The target is bifunctional protein FolD from Petrotogaceae, an enzyme of folate metabolism. The sequence shown may be just one domain of it.

Target sequence: MKIDVLPVIEKIKKEIKEHREKLNRKPKLISITDDYTGATKAYLKSQKRIAKEYDVDFEIIETENLIETIKKYNEDKNVDGIFVARPTKTIKFIEVAKILNPAKDVEGVTPYNMGMNFYGVEEFVPCTAESAVKILEQTEELKSKKVAVIGRSITVGKPLAIMLENYGRDCTVNILNSKTKNMQEITKNSDIVIVAIGKANYVNMDFLKEGTTVIDVGINVVDGKLTGDVSKEVEKYCSVTPVPGGVGSVTSAILMRNVFRAAIKGGKI

Starting binder: SRRRRRLNLTEDELEELLPYMILFMMTFPDPDDLEDADPEDAEEVRRRRREVEDYFEQVDDEWDELEEELESN

In silico complex, binder last:
């Protein structure tokens, strides 16, 4: 069965509407890049199109000095949210994350906001991780569920595991990686499996018991088509987010909502 | 220069793919960000990432064509 994420998106849009009614202006998001070429150009153009849909004022900032530019916009009262495009060409992304203003960190990548997640404060958490949690809250009663997270990235697997384990959701979480022995035994003993590894069709029914809820974060291309990390056969036996039309759709809505949250928090008329 | 392969996407398909371009940038951003640090795995990961990057460049090209058509009435 394919999981329908539209109700999750509608809840996010309702929050945005409430924020919009309080603002006397459009919130402003900037996306900063030191490499406006190739795929990064495509990504930022897609951000522009989505920002327009959400009535967010959007600007791409090209720079040869990321640190100087971020410090400038950290203090700019006309900028509510800051996104820094990846990969970065001139410095490692951790150097960006260290200096970005946490109040404008709409993607949730600063060490400050990552640390706040450990305290159970989820105002700005990594958007992809929050997307998975929002879908699961719609699909499952989470208390005491066994969760396997395949992938341990700083932006997905790690923050996601903390969010699901935090007080109030009370999941038991295993974070798995390529060194995990007996991975399939762990995933088959789980009620929920989240996959974020970028390997097309990696998870099949060898990994899953019937009735498992599966969140497919994967992004791959097979025969000219966008494809997830979970094989299509799984949806006959499990509940699975589709690719496209799943996690990505929710994540974009969360990113835009976070721009509104940032504007409300720092904005005055 | 290299001619990109046409995907022949409908407007609805293009709209559905936009969020996934952003998701990819946020989720799989750095080909050197491999926790499993085996050099052979890293090369395969980079190859797969380039396939996705090329695909999204093609999607962006088809968006540009759609926008040009709309501007032309």
């Amino acid at each position: 069965m394919k999981i329908d994420v539209l109700p999750v998106i509608e809840k996010i849009k309702k929050e945005i509407k409430e924020h919009r009614e309080k603002l006397n202006r459009k919130p402003k998001l900037i996306s900063i890049t030191d490499d406006y070429t190739g795929a990064t150009k495509a990504y930022l153009k897609s951000q522009k199109r989505i920002a327009k849909e959400y009535d967010v004022d959007f600007e791409i900032i090209e720079t040869e000095n990321l640190i100087e530019t971020i410090k400038k916009y950290n203090e700019d009262k006309n900028v509510d949210g800051i996104f820094v495009a990846r990969p970065t060409k001139t410095i490692k992304f951790i150097e960006v994350a260290k200096i970005l203003n946490p109040a404008k960190d709409v993607e949730g990548v600063t060490p400050y906001n990552m640390g706040m997640n450990f305290y159970g404060v989820e105002e700005f958490v990594p958007c992809t991780a929050e997307s998975a949690v929002k879908i699961l809250e719609q699909t499952e009663e989470l208390k005491s569920k066994k969760v396997a997270v395949i992938g341990r990235s700083i932006t997905v697997g790690k923050p996601l595991a903390i969010m699901l384990e935090n007080y109030g959701r009370d999941c038991t979480v295993n974070i798995l990686n390529s060194k995990t022995k007996n991975m399939q035994e762990i995933t088959k003993n789980s009620d929920i499996v989240i996959v974020a590894i970028g390997k097309a069709n990696y998870v099949n029914m060898d990994f899953l018991k019937e009735g498992t809820t599966v969140i497919d974060v994967g992004i791959n291309v097979v025969d000219g088509k966008l494809t997830g990390d979970v094989s299509k056969e799984v949806e006959k036996y499990c509940s699975v987010t589709p690719v496209p039309g799943g996690v990505g759709s929710v994540t974009s809505a969360i990113l835009m909502r976070n721009v509104f949250r940032a504007a409300i928090k720092g904005g005055k008329i | 220069s290299r001619r990109r392969r046409r995907l022949n996407l409908t407007e609805d398909e293009l709209e559905e793919l936009l969020p996934y371009m952003i998701l990819f940038m946020m989720t799989f951003p750095d080909p050197d960000d491999l926790e499993d640090a085996d050099p052979e795995d890293a090369e395969e990961v980079r190859r797969r990432r380039r396939e996705v990057e090329d695909y999204f460049e093609q999607v962006d090209d088809e968006w540009d064509e759609l926008e040009e058509e709309l501007e032309s009435n």

The site includes a helix carrying Y43, S46 and R49, a recess around F83 and E107, a patch at I219 and L226, and the glycine-rich stretch after P244. Labels like these always mean target residues; binder residues go by position. All structures and binding effects here are computed estimates, untested by experiment.

The first design makes three edits: Y to N at position 20, F to Y at position 56 and D to S at position 64. The tyrosine hydrogen-bonds to the backbone from G245 to G248, the phenylalanine contacts Y43, I219 and L226, and the aspartate pairs with K45 and R49. When these edits are introduced, predicted binding weakens. The backbone bonds and salt bridges disappear, and both new residues at 20 and 56 miss I219; any of these losses could matter.

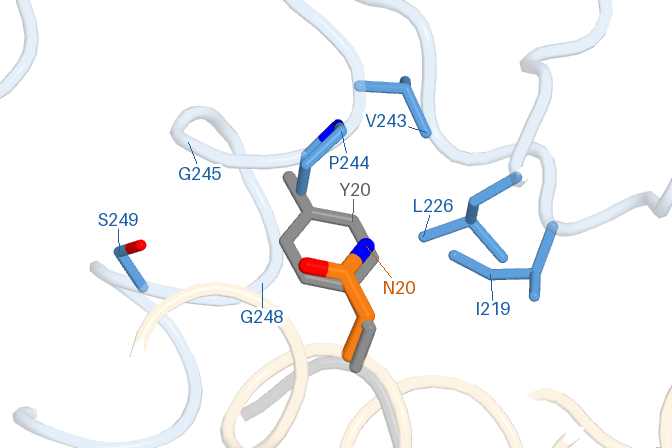
Y to N at position 20 near I219, L226 and P244, with the old side chain gray, the new one orange and target residues blue. Dashes in these pictures mark polar contacts in a single prediction; the description keeps to bonds found in a majority of the models.

Next come M to D at position 26, F to M at 28, V to I at 52 and E to Q at 57. The originals touch, respectively, F83 and E107, the I197 loop, I219, and A39. The model estimates diminished binding. Position 28 loses contact, and the aspartate pairs with R86 but sits near the negative E107, probably a poor trade for methionine's packing.

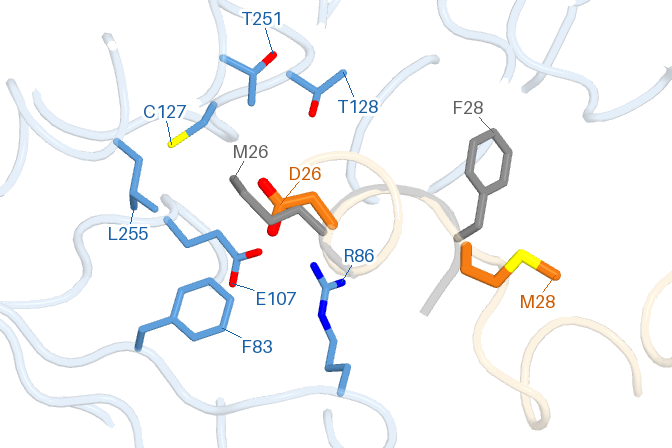
M to D at position 26 and F to M at 28, with F83, R86 and E107.

Now take L to Q at position 18, M to S at 25 and W to M at 63. The leucine lies against S46, R49 and I50, the methionine against Y43, L44, F83 and A85, and the tryptophan against R49. With these edits, computed affinity is preserved. Serine keeps only Y43, but glutamine hydrogen-bonds to S46 and R49, perhaps compensating. Position 63 still meets R49.

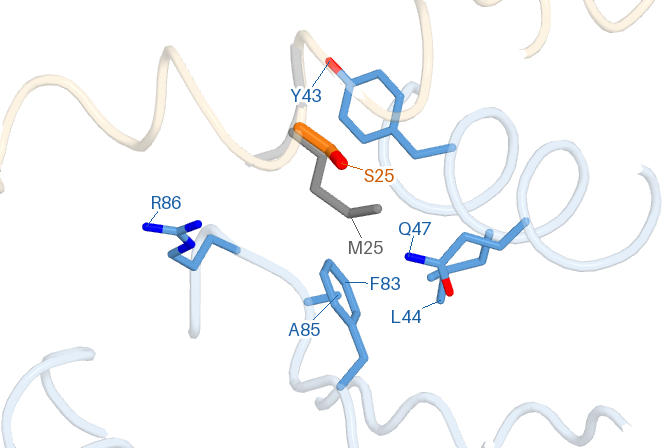
M to S at position 25, with Y43, L44 and F83.

The next design has Y to E at position 20, D to G at 36 and W to M at 63, whose originals contact the glycine-rich stretch, S178 and R49. This binder is predicted to perform like the running best, still the starting sequence. Glycine loses S178. Unlike asparagine, glutamate retains I219 and a backbone hydrogen bond at G245, which may explain the tolerance.

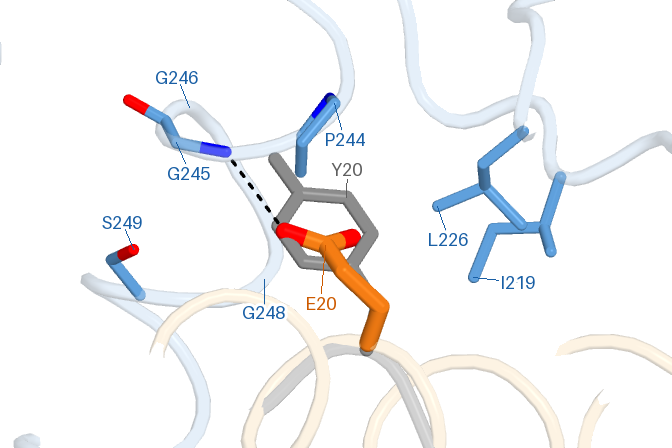
Y to E at position 20, with I219, P244 and G245.

Consider D to T at position 30, D to E at 41 and E to M at 57. Neither aspartate has a steady contact, while the glutamate rests on G38 and A39, hydrogen-bonding to the latter. Predicted binding goes up, and all three edits carry forward. Threonine and the proline at 31 now meet P87, glutamate grazes S178, and methionine still covers G38 and A39. The added packing may help, though no single edit can be credited.

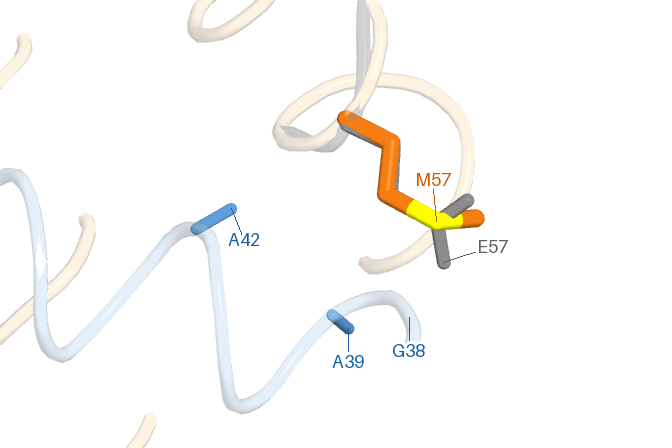
E to M at position 57, with G38, A39 and A42.

On that base come Y to V at position 20, M to T at 21, M to P at 25 and D to Q at 64. The tyrosine binds the glycine-rich backbone, both methionines touch Y43, and the aspartate pairs with K45 and R49. When these go in, modeled binding is weakened. Valine cannot make side-chain hydrogen bonds, threonine loses A42, and the salt bridges vanish. Proline may also strain the helix.

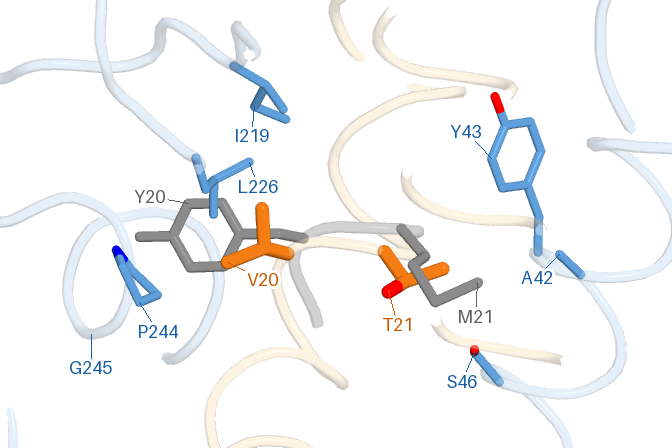
Y to V at position 20 and M to T at 21, with A42, Y43 and P244.

Another design combines L to W at position 18, Y to V at 20, E to Q at 35 and F to D at 56. The originals contact the S46 helix, the glycine-rich stretch, K92, and Y43, I219 and L226. The model estimates sharply diminished binding. Tryptophan touches only I50, the backbone bonds and K92 salt bridge go, and aspartate abandons I219 and L226. These losses plausibly add up.

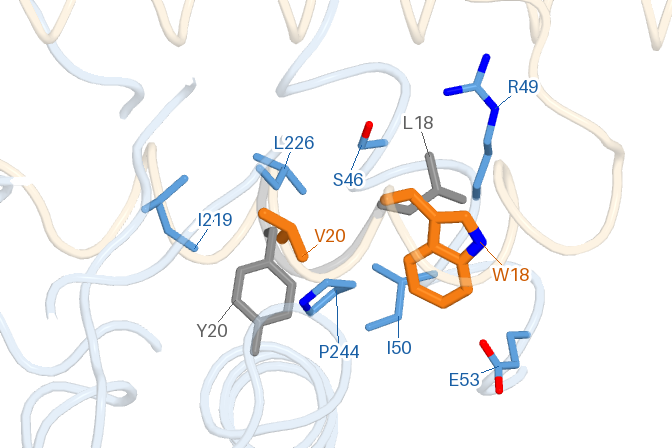
Y to V at position 20 and L to W at 18, with I50, I219 and P244.

Next are P to R at position 19, M to L at 21, F to Y at 24 and M to Y at 25. Proline sits against I50 and S249, and the other three all touch Y43. Here expected affinity slips. Arginine gains a salt bridge with E53, but position 21 loses S46, 24 loses Y43, and 25 shifts toward T40 and R86. This face of the helix may fit too closely for such reshaping.

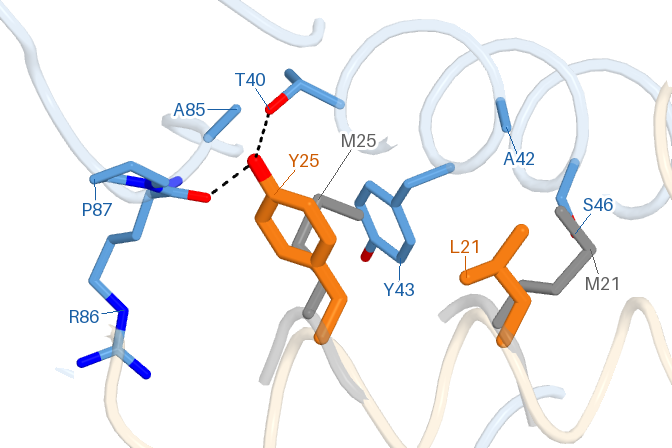
M to Y at position 25 and M to L at 21, with T40, Y43 and R86.

Then we have P to A at position 19, M to G at 21, F to I at 56 and D to E at 60. The originals contact I50 and S249, the Y43 helix, the I219 patch, and K45 and R49. This binder is predicted to underperform the running best. Alanine and glycine only skim the target and isoleucine leaves I219 and L226, which likely outweighs glutamate's new hydrogen bonds to S46.

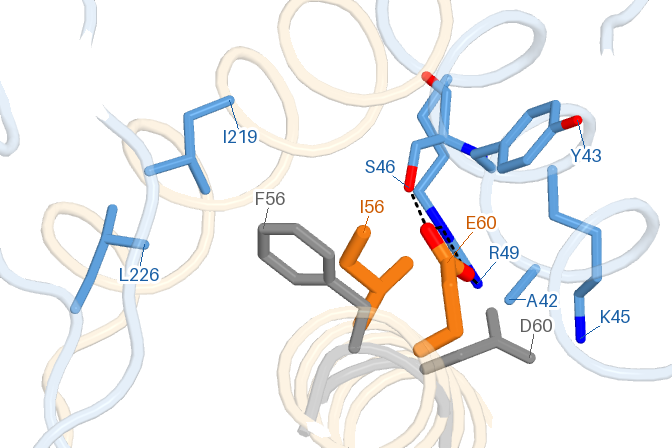
D to E at position 60 and F to I at 56, with S46, R49 and I219.

The following edits are L to H at position 18, P to T at 19, M to I at 21 and D to F at 32. The first three originals line the helix from A42 to I50, and the aspartate touches K92. Computed binding goes down steeply. Positions 18 and 19 both lose I50, isoleucine loses A42, and phenylalanine finds no partner. Poorer packing along that helix is a plausible cause.

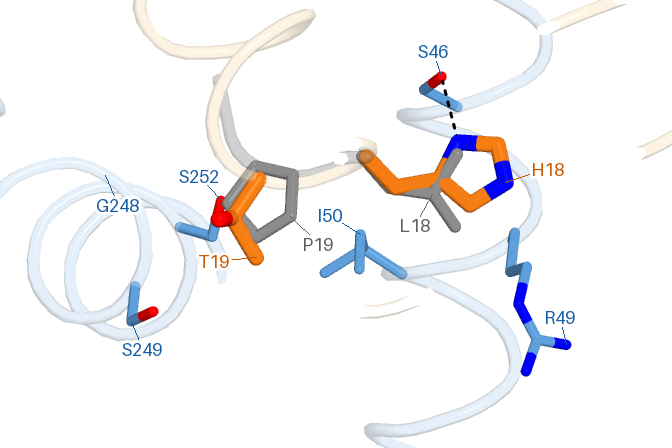
P to T at position 19 and L to H at 18, with S46, I50 and S249.

Now try L to R at position 18, F to Y at 24, E to Q at 41 and F to L at 56. Leucine contacts S46, R49 and I50, both phenylalanines span Y43 and I219, and glutamate grazes S178. When these are introduced, predicted binding is greatly weakened. Tyrosine loses Y43 and the new leucine hardly reaches the target. Arginine keeps its neighbors but may be uncomfortable beside the positive R49.

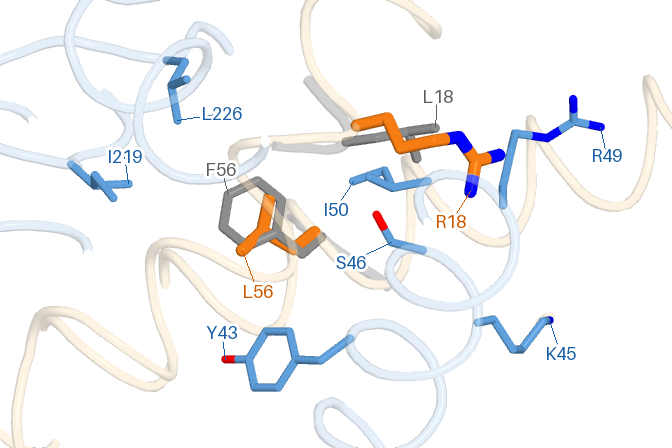
L to R at position 18 and F to L at 56, with Y43, R49 and I219.

The next set is I to V at position 22, P to G at 31, R to N at 48 and E to Y at 67. The originals touch Q47 and I50, P87, G198 and K199, and R49. The model estimates reduced binding. Valine loses I50, while glycine and tyrosine make no lasting contact. Asparagine's added hydrogen bond to N220 apparently cannot repay the lost packing and salt bridge.

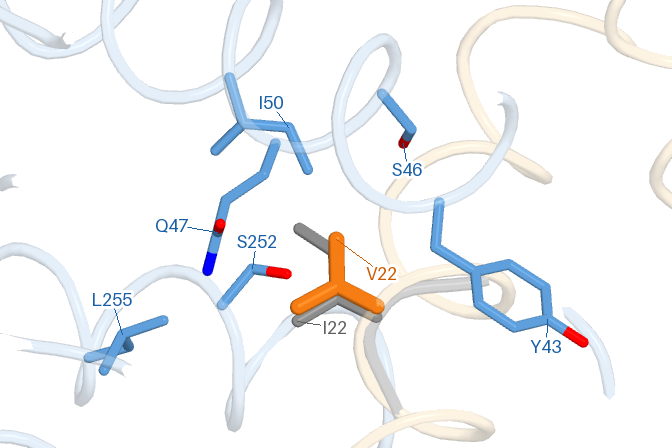
I to V at position 22, with S46, Q47 and I50.

Take M to K at position 26, E to T at 35, E to D at 41 and R to K at 49. Methionine fills the F83 recess, position 35 pairs with K92, and the others graze S178 and the P87 loop. With these edits, modeled affinity slips. Lysine at 26 pairs with E107 but loses C127, T251 and L255, and the K92 bridge goes. As with aspartate, a charge seems a poor substitute in this recess.

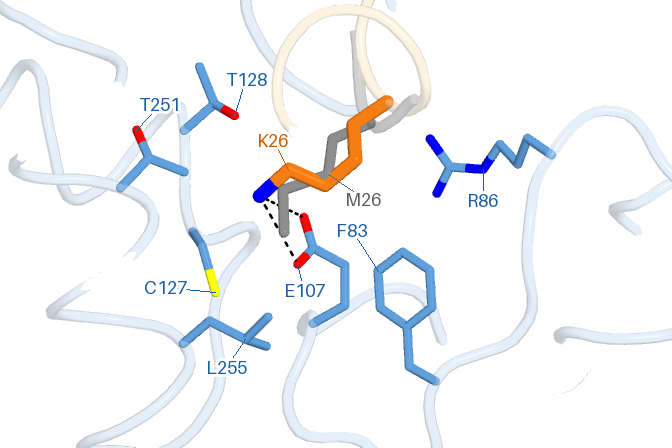
M to K at position 26, with F83, E107 and C127.

Another design has E to A at position 41, R to K at 49 and Y to K at 55. The first two originals only brush the target, and tyrosine rests on V221. This binder is expected to trail the running best. Lysine at 55 keeps V221 and adds a hydrogen bond to the G224 backbone, so the contacts do not readily explain the result.

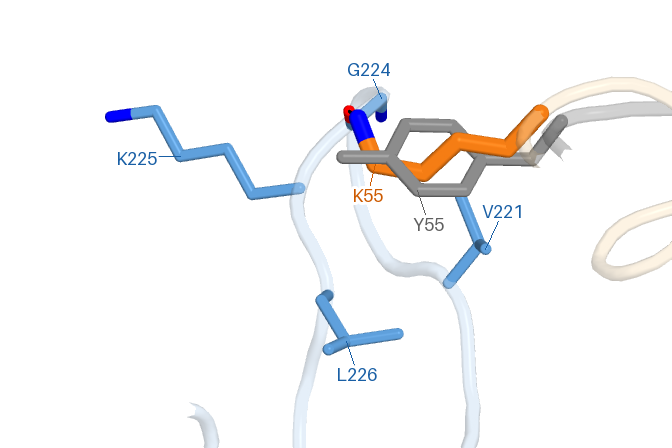
Y to K at position 55, with V221, G224 and K225.

Next, L to Q at position 18, M to S at 25 and W to M at 63 return, joined by D to E at 32. The originals contact the S46 helix, Y43 and F83, R49, and K92. Predicted binding goes up, and all four carry forward. Glutamine again hydrogen-bonds to S46 and R49, and the longer glutamate reaches F93 and its backbone. The trio was neutral earlier, which points to position 32, but the background has also changed.

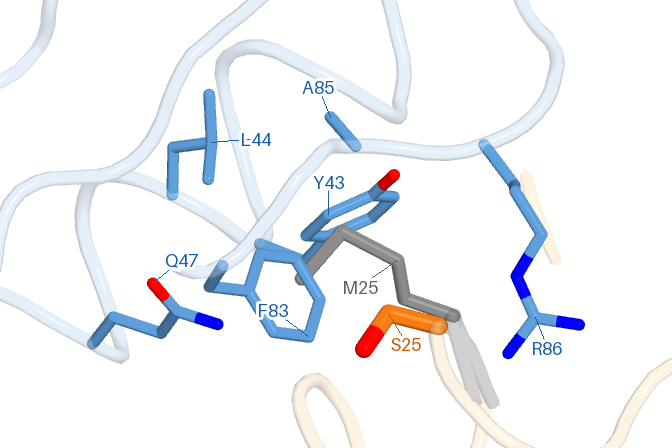
M to S at position 25, with Y43, F83 and A85.

From there come Q to G at position 18, P to V at 31, E to D at 41 and E to K at 51. Glutamine bonds to S46 and R49, while the others graze P87, S178 and V221. When these are introduced, computed binding is much weaker. Glycine keeps only a backbone bond to S46 and may loosen the helix, and positions 30 and 31 lose P87.

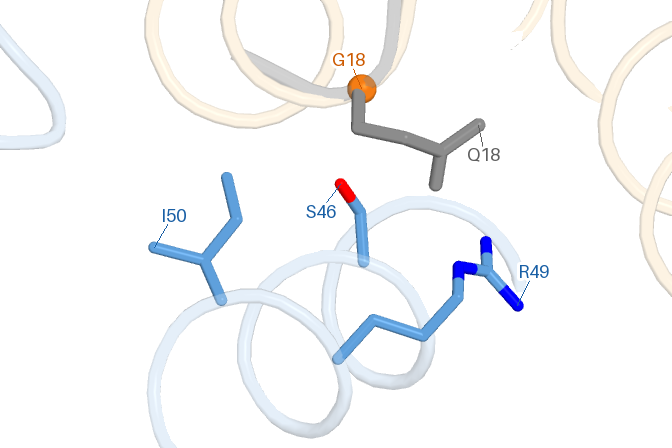
Q to G at position 18, with S46, R49 and I50.

Now consider E to K at position 16, L to V at 17, V to W at 52 and Y to H at 55. The originals touch P244, L226, I219 and N220, and V221 and G224. The model estimates diminished binding. Tryptophan adds contacts, including a hydrogen bond to the I219 backbone, but valine withdraws from L226 and position 56 loses I219, possibly through crowding.

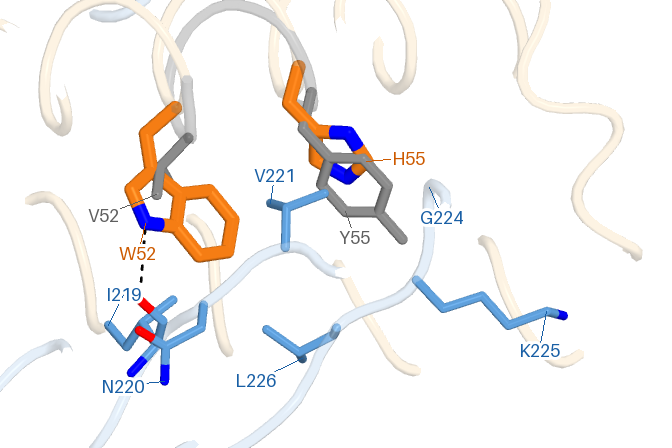
V to W at position 52 and Y to H at 55, with I219, V221 and L226.

The best design overall, predicted to bind better than the start, has Q at 18, S at 25, T at 30, E at 32 and 41, and M at 57 and 63.

Final sequence: SRRRRRLNLTEDELEELQPYMILFSMTFPTPEDLEDADPEEAEEVRRRRREVEDYFMQVDDEMDELEEELESN

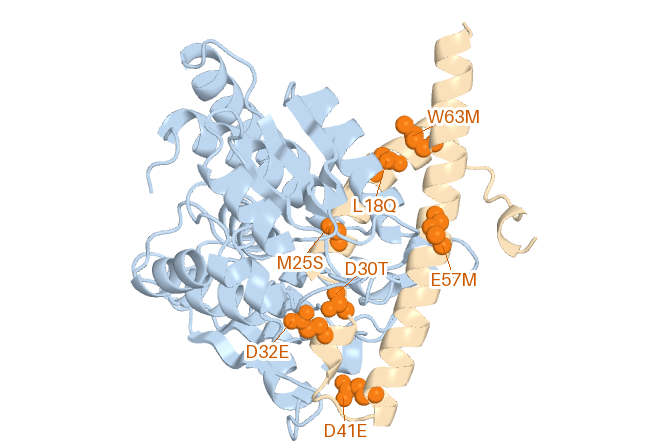
The final complex, with the target pale blue, the binder pale orange and changed side chains as orange spheres.

So what does this target want? The edits came in groups, so individual preferences are inferences. The predictions favor a closely packed first helix, with proline at 19, methionine at 21, isoleucine at 22, phenylalanine at 24 and uncharged methionine in the recess at 26. Position 20 suits a side chain long enough to hydrogen-bond to the glycine-rich backbone, such as tyrosine or glutamate. Position 18 accepts leucine or glutamine, and 25 can shrink to serine.

Elsewhere, they favor phenylalanine at 56 against I219, acids at 60, 64 and 67 facing K45 and R49, and threonine at 30 with glutamates at 32 and 35 along the loop from P87 to F93. They disfavor glycine in the first helix, a charge at 26, and trading established nonpolar packing for a new salt bridge or hydrogen bond without keeping the fit around it.